Interviewer: The target is ribosome-binding factor A from Bacillota. Its sequence is: MGIRQEKINEQTQRELNEIIRSVKDYRITSVLFNITAARVSKDLSVAKIYYSALPTGKNAVDIKEINKGLVSANGYIRSELAKRLNLRITPKLTFEFDNTVEKAMHIEKVLKEIDDESINKQNS
The binder's starting sequence is: ESELERLKRLSKLFKENREGIRENYKKNGDDEEEIEKLMKEYKEAIDEFWKFIQKLEKKLLKKKLKQ

Backbone model:
């Protein structure tokens, strides 16, 4: 990936995180949401946007509901992005869930099971 | 970038977004009591995530020392 493309991706990620802070759809605001990465095509026609979220209080991370909120807010998000990037044609945005946190939770669970097994053997 | 460093970077991003949301809601004149209720919920989520990161870090270090 060239330096120019990397700069566009990083700028897009930053601007989208600022835009997301203004989205008031409950399906997004009920969890703590962030944009983790952006992959903008070379011709700027499309962008793949990765997001992560943390559950809050009694609100679990529900990817189906988050995606509905993103679809509902898509026009606002694209309009704001175009303004901030000074684009006459706004890329079509697709959103993908970033599973980094879920992968880490699985690793921690496996490590806990290994530790519990070792303790049980020592105690028996 | 290691997975642990990526998680710590995510934690920083979550913290930044919480503060940005607070600032936007205050600027828009939203109800301060509702803002602080939401900010408390976000803070609790961030604190739990950080505790998880610390727990994972300790377990990874412990595994490395055993090997």
């Amino acid at each position: 990936m060239g330096i120019r493309q990397e700069k566009i991706n990083e700028q897009t990620q930053r601007e989208l995180n600022e835009i997301i802070r203004s989205v008031k759809d409950y399906r997004i605001t009920s969890v703590l949401f962030n944009i983790t990465a952006a992959r903008v095509s070379k011709d700027l026609s499309v962008a793949k946007i990765y997001y992560s979220a943390l559950p809050t209080g009694k609100n679990a991370v529900d990817i189906k509901e988050i995606n509905k909120g993103l679809v509902s807010a898509n026009g606002y998000i694209r309009s704001e992005l175009a303004k901030r990037l000074n684009l006459r044609i706004t890329p079509k945005l697709t959103f993908e869930f970033d599973n980094t946190v879920e992968k880490a939770m699985h690793i921690e669970k496996v490590l806990k099971e290994i530790d519990d097994e070792s303790i049980n053997k020592q105690n028996s | 970038e290691s997975e642990l460093e990526r998680l710590k970077r995510l934690s920083k991003l979550f913290k930044e977004n919480r503060e940005g949301i607070r600032e936007n809601y205050k600027k828009n004149g939203d109800d301060e009591e509702e803002i602080e209720k939401l900010m408390k919920e976000y803070k609790e989520a961030i604190d739990e995530f950080w505790k998880f990161i610390q727990k994972l870090e300790k377990k990874l270090l412990k595994k490395k020392l055993k090997q």

Designer: Every structure and every binding outcome discussed here comes from a model's prediction, so none of it should be read as an experimental finding.

Interviewer: The starting design is the first reference. What happens with a candidate carrying two swaps in the binder's second helix, Glu32 to Pro and Glu33 to Lys?

Designer: In the reference, neither glutamate has a lasting contact with the target. Even so, the candidate comes out far behind in the prediction, and the reference stays. The model no longer places the binder reliably, so there are no new contacts to interpret. One plausible reason is that proline disturbs the helix, since it cannot make the usual backbone hydrogen bond, but the two swaps are not separated.

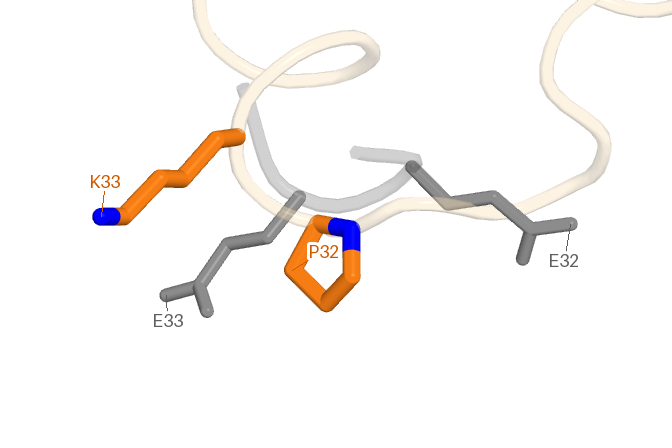
Glu32 to Pro and Glu33 to Lys, old side chains gray and new ones orange, with the variant laid onto the earlier design's pose; target residues are blue in these views, but none is close enough to be drawn here. Throughout, dashed lines are the polar contacts of just the one model drawn; the text counts only contacts that most of the models share.

Interviewer: Next, two swaps in the first helix: Leu10 to Tyr and Tyr25 to Arg. What do the old residues do?

Designer: Leu10 rests against the target's Thr36 and Thr100, while Tyr25 lies against the target's Lys24. With both replaced, there is a predicted gain, and this candidate becomes the new reference. Tyr10 keeps both threonines and adds the target's Asp98, including a hydrogen bond to it. Arg25 ends up near Lys24, positive beside positive, which looks unhelpful. The likelier source of the gain is therefore Tyr10, though no variant tests it alone.

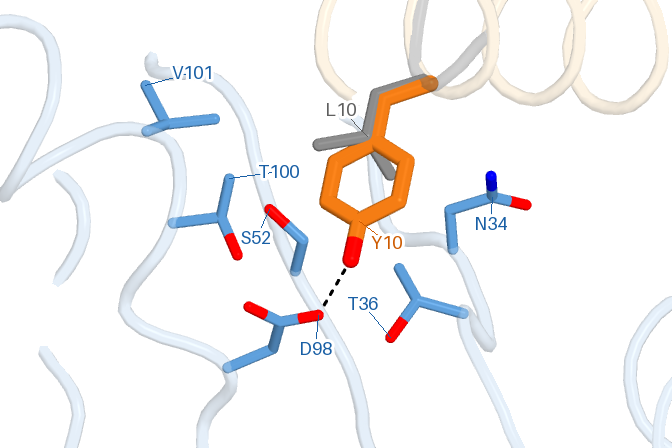
Leu10 to Tyr, with the target's Thr36, Asp98 and Thr100 among the residues drawn.

Interviewer: Now a candidate with Leu7 to Val in the first helix and Phe52 to Tyr in the second.

Designer: Leu7 touches the target's Val101 and Ala104. Phe52 covers Ala104, Met105 and Glu108. Predicted affinity decreases, so the reference holds. Val7 now meets Thr100 instead of its former partners, and Tyr52 keeps Ala104 and Met105 but loses Glu108. Elsewhere, the binder's Asn17 and Leu56 also give up contacts. Valine's shorter side chain may simply fill less of the space beside Val101 and Ala104, but Tyr52 could share the blame.

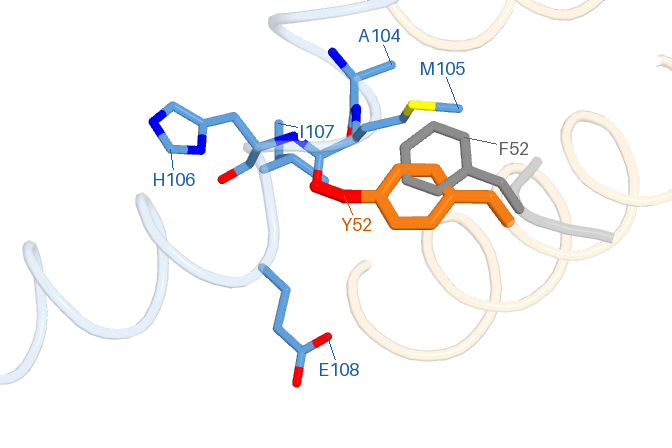
Phe52 to Tyr, beside the target's Ala104, Met105 and Glu108.

Interviewer: What about Leu13 to Gln together with Phe49 to Tyr?

Designer: Leu13 leans on the target's Asn34, and Phe49 sits against Leu54 and Val101. The prediction puts this candidate level with the reference, which is kept. Gln13 still touches Asn34 and now hydrogen-bonds to it, while Tyr49 retains both of its neighbors. A polar side chain plausibly suits Asn34 about as well as leucine does.

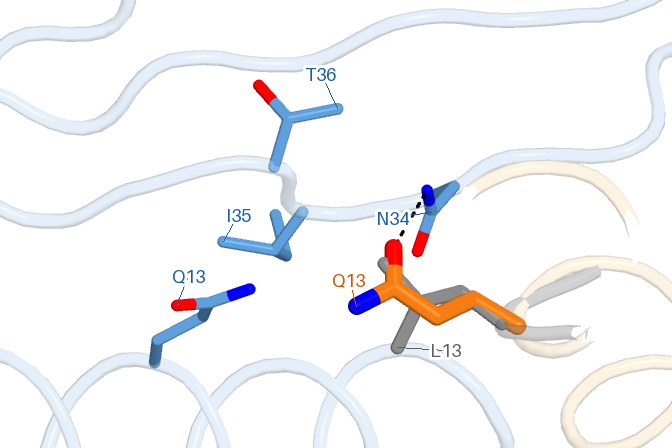
Leu13 to Gln, next to the target's Asn34 and Thr36.

Interviewer: The following candidate has four swaps in the second helix: Glu41 to Asn, Ala45 to Phe, Lys55 to Arg and Lys59 to Arg.

Designer: Glu41 only grazes the target's Thr56, and Ala45 rests on Leu54. Lys55 and Lys59 both form salt bridges with Glu108, and Lys59 also reaches Leu111. The candidate comes out behind in the prediction, leaving the reference in place. Asn41 is as marginal as Glu41 was, Phe45 touches Leu54 and Pro55, Arg55 keeps its salt bridge, and Arg59 switches its own to Asp115. Meanwhile the binder's Phe14 loses Leu32 and Ala53, and Leu7 loses Val101. The bulk of Phe45 may push neighboring contacts out of place, but with four swaps that remains a guess.

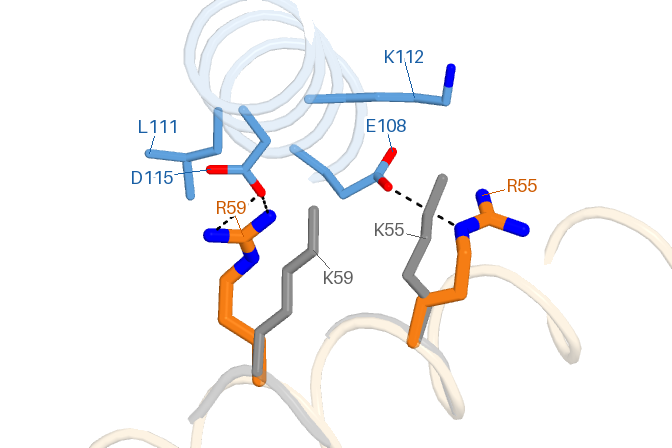
Lys55 to Arg and Lys59 to Arg, near the target's Glu108, Leu111 and Asp115, with the old binder laid onto the new pose.

Interviewer: And Arg6 to Lys, Leu7 to Ile, Ile21 to Met and Phe52 to Glu, all at once?

Designer: Arg6 lies along the target's Thr100, Leu7 against Val101 and Ala104, Ile21 against Arg21, and Phe52 over Ala104, Met105 and Glu108. The result is a predicted loss, and the reference is unchanged. Lys6 hardly meets Thr100, Ile7 touches Thr100 and Val101 but not Ala104, and Met21 keeps Arg21. Glu52 is left close to the target's Glu108. Two negative charges near each other, where an aromatic ring used to sit, is the most obvious problem, though not a proven one.

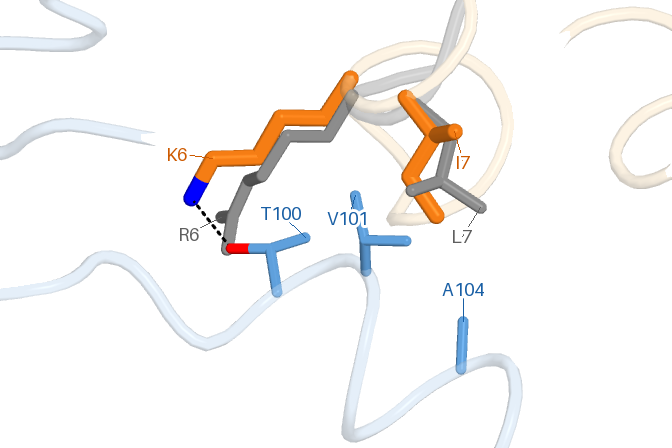
Arg6 to Lys and Leu7 to Ile, around the target's Thr100, Val101 and Ala104.

Interviewer: Then a pair: Gly20 to Ala in the first helix and Leu60 to Tyr in the second.

Designer: Gly20 has only a marginal contact with the target's Arg21, whereas Leu60 sits on Leu111. Predicted affinity decreases sharply, and the reference survives. The model finds no dependable placement for this binder, so the new side chains have no contacts worth reading. Tyrosine is larger than leucine and may not fit at Leu111, but nothing here shows which swap does the damage.

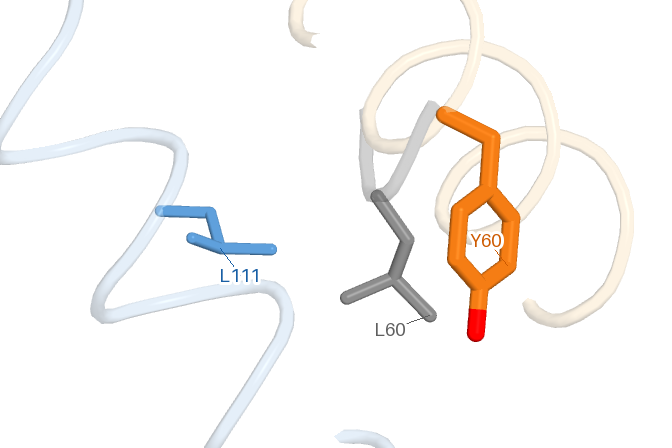
Leu60 to Tyr, facing the target's Leu111, with the variant laid onto the earlier design's pose.

Interviewer: How about Phe14 to Tyr with Ala45 to Leu?

Designer: Phe14 is surrounded by the target's Leu32, Asn34, Ser52, Ala53 and Leu54, and Ala45 rests on Leu54. This candidate falls far behind in the prediction, so the reference remains. Curiously, Tyr14 keeps most of its neighbors and gains hydrogen bonds to Ser52 and to the backbone of Ala53. Leu45 moves to Pro55 and Thr56, and the binder's Asn17 loses its hydrogen bonds to the target's Asn17 and Asn34. Putting a hydroxyl into a largely apolar pocket may carry a cost, but the contacts do not really explain so large a drop.

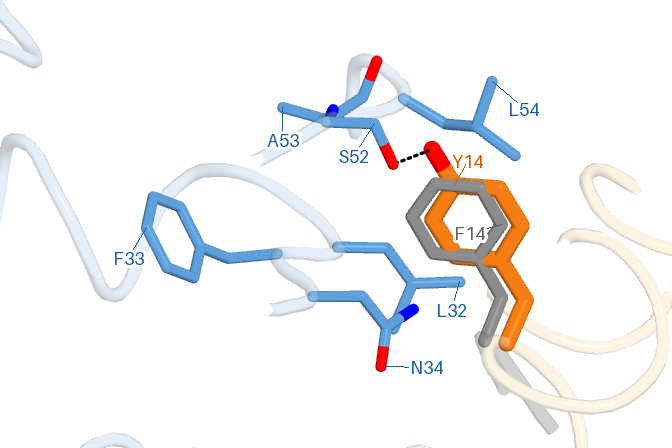
Phe14 to Tyr, among the target's Leu32, Asn34, Ser52, Ala53 and Leu54.

Interviewer: Four more together: Ile21 to Thr, Asn28 to Glu, Asp47 to Glu and Lys59 to Leu.

Designer: Ile21 covers part of the target's Arg21, and Lys59 touches Glu108 and Leu111, with a salt bridge to Glu108. Asn28 and Asp47 have no steady partner. The outcome is a near tie, and the reference is retained. Thr21 has little left to do with Arg21, Glu28 forms a salt bridge with Lys24, Glu47 still touches nothing, and Leu59 spreads over Glu108, Leu111 and Lys112. One salt bridge appears as another goes, which may be why the changes roughly cancel.

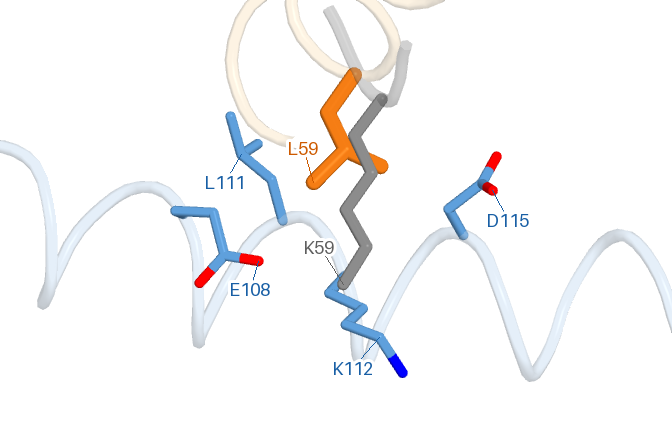
Lys59 to Leu, by the target's Glu108, Leu111 and Lys112.

Interviewer: Glu16 to Arg and Asn28 to Phe, both in the first helix?

Designer: Glu16 skims the target's Arg21, and Asn28 has no lasting contact. There is a large predicted loss, and the reference stands. The whole binder shifts, neither new side chain finds a steady partner, and contacts from the binder's Arg6, Leu13 and Asn17 disappear. Arg16 puts positive charge where a negative one sat near the target's Arg21, so repulsion is a reasonable suspicion, but Phe28 could matter just as much.

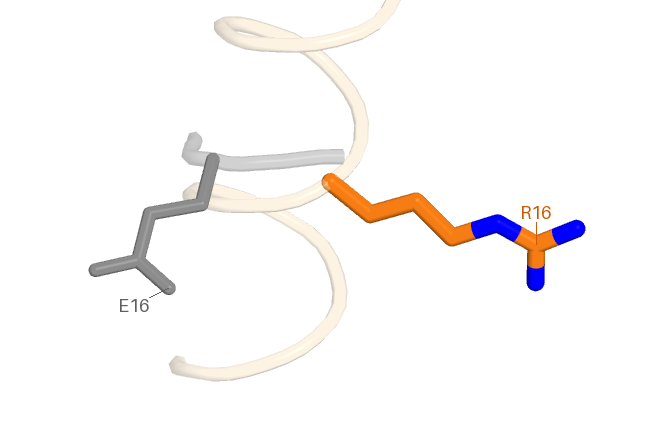
Glu16 to Arg, with the old binder laid onto the new pose and no target residue close enough to be drawn.

Interviewer: Next come Arg6 to Lys, Ala45 to Lys, Ile46 to Met and Leu56 to Val.

Designer: Here Arg6 touches the target's Thr100, Ala45 touches Leu54, Ile46 touches Leu32, and Leu56 touches Glu108. Again the candidate lands far behind in the prediction, and the reference does not change. Lys6 and Met46 hold their contacts, but Lys45 meets Pro55 rather than Leu54, and Val56 reaches nothing steadily. The binder also shifts, and its Asn17 loses several contacts. A charged lysine is a poor match for the apolar surface near Leu54, which may contribute.

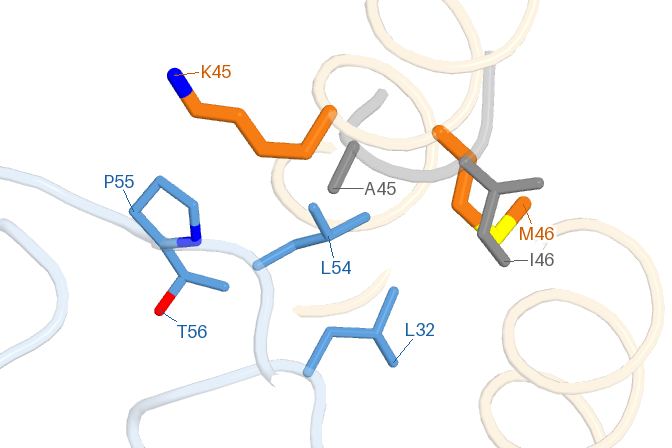
Ala45 to Lys and Ile46 to Met, near the target's Leu32, Leu54 and Pro55.

Interviewer: And Leu13 to Glu, Arg18 to Ile, Ile46 to Leu and Lys55 to Arg?

Designer: Leu13 leans on the target's Asn34, Arg18 has no steady contact, Ile46 sits on Leu32, and Lys55 both touches and salt-bridges Glu108. This one comes out ahead in the prediction and becomes the new reference. Glu13 hydrogen-bonds to Asn34, Ile18 now covers Leu32, Leu46 mostly withdraws from Leu32, and Arg55 keeps the salt bridge. The binder's Phe14 adds Phe33, while Ala45 trades Leu54 for Leu32 and Thr56. Giving Leu32 an apolar partner in Ile18 is a likely help, but the four swaps are never separated.

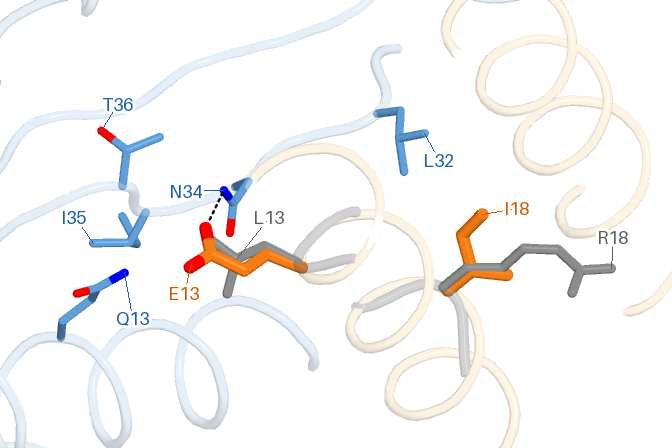
Leu13 to Glu and Arg18 to Ile, beside the target's Leu32 and Asn34.

Interviewer: From that new reference, Arg55 goes back to Lys and Lys66 becomes Arg. What follows?

Designer: Arg55 holds a salt bridge with the target's Glu108, and Lys66 is at the edge of Asp115. Predicted affinity is essentially unchanged, so the reference is kept. Lys55 touches Glu108 without the salt bridge, while Arg66 forms one with Asp115. Positive charge is preserved at both positions, which fits the flat result.

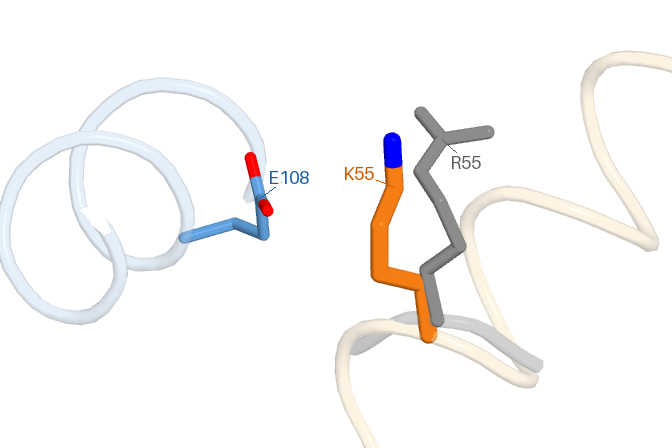
Arg55 to Lys, next to the target's Glu108.

Interviewer: Glu13 to Asn, Phe14 to Trp, Leu46 to Pro and Lys59 to Arg?

Designer: Glu13 hydrogen-bonds to the target's Asn34. Phe14 fills the pocket formed by Leu32, Phe33, Asn34, Ser52, Ala53 and Leu54. Leu46 is just within reach of Leu32, and Lys59 contacts Leu111 and salt-bridges Glu108. The candidate suffers a large predicted loss, and the reference stays put. No trustworthy placement emerges, so no new contacts can be described. Proline within the second helix probably disrupts it, though the larger Trp14 may also be at fault.

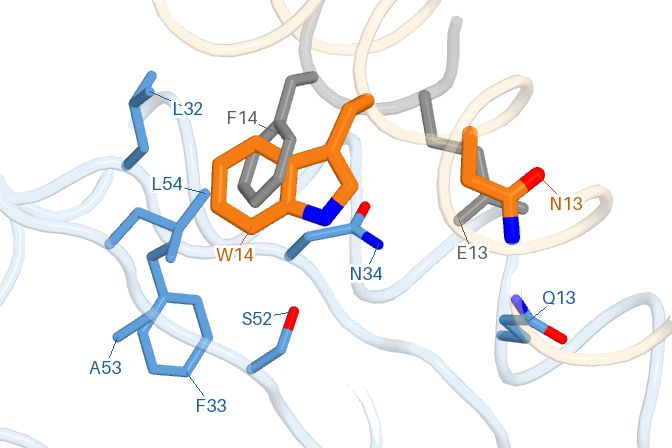
Phe14 to Trp and Glu13 to Asn, around the target's Leu32, Asn34, Ala53 and Leu54.

Interviewer: Then Glu13 to Gln, Ile21 to Thr, Glu41 to Asp and Arg55 to Lys.

Designer: Glu13 hydrogen-bonds to the target's Asn34, Ile21 lies on Arg21, Glu41 brushes Thr56, and Arg55 salt-bridges Glu108. The prediction shows no clear difference, and the reference carries on. Gln13 keeps the hydrogen bond and touches Asn34 more fully, Thr21 largely lets go of Arg21, Asp41 behaves like Glu41, and Lys55 still touches Glu108. Most of these swaps keep a similar polarity, consistent with a tie.

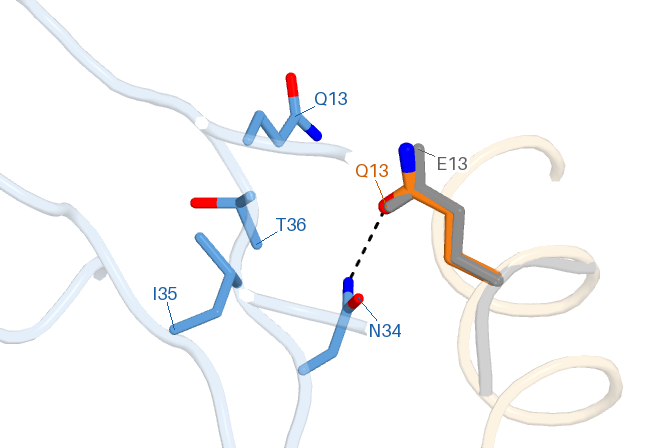
Glu13 to Gln, by the target's Asn34 and Thr36.

Interviewer: And Asn28 to Glu with Arg55 to Lys?

Designer: Asn28 has a faint contact with the target's Lys24, and Arg55 its salt bridge with Glu108. Once more the two designs are predicted to be about equal, and the reference is not replaced. Glu28 forms a salt bridge with Lys24, as opposite charges would suggest, and Lys55 stays against Glu108. However, the binder's Lys62 loses its salt bridge with Asp115, which may offset any benefit.

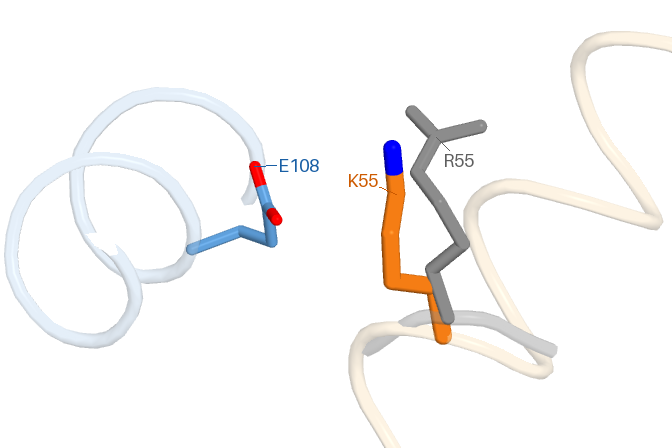
Arg55 to Lys, alongside the target's Glu108.

Interviewer: So which design leads overall, and how does it differ from the start?

Designer: It is the reference we have just been using, predicted to be better than the start. It carries Leu10 to Tyr, Leu13 to Glu, Arg18 to Ile, Tyr25 to Arg, Ile46 to Leu and Lys55 to Arg. Its sequence is: ESELERLKRYSKEFKENIEGIRENRKKNGDDEEEIEKLMKEYKEALDEFWKFIQRLEKKLLKKKLKQ

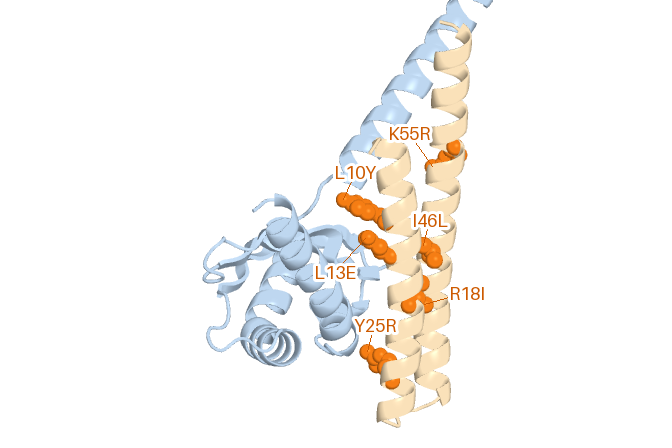
The whole final complex, target pale blue and binder pale orange, with the side chains that differ from the start shown as orange spheres.

Interviewer: What does this target want from a binder?

Designer: The predictions favor apolar side chains of the right size at the core. On the binder, that means Phe14 in the pocket around the target's Leu32 and Leu54, Leu7 and Phe52 near Val101 and Ala104, and Leu60 on Leu111. Every replacement tried at these four positions sits in a losing candidate, always alongside other swaps. Ala45 looks best left small, since Phe, Leu and Lys there all accompany losses.

Around that core, polar groups are favored where the target is polar: Tyr10 toward Asp98, and Glu or Gln at position 13 toward Asn34. Positive charge at 55 suits Glu108, with Lys and Arg nearly interchangeable. Ile18 against Leu32 looks promising but is untested alone. Position 21 seems to tolerate Thr, and Glu28 gains a salt bridge without a clear predicted benefit.

What to avoid, as far as the predictions go, is proline at 32 or 46, negative charge at 52 near Glu108, and positive charge at 16 near Arg21. Those warnings also come from combined swaps, so they are leanings, not rules.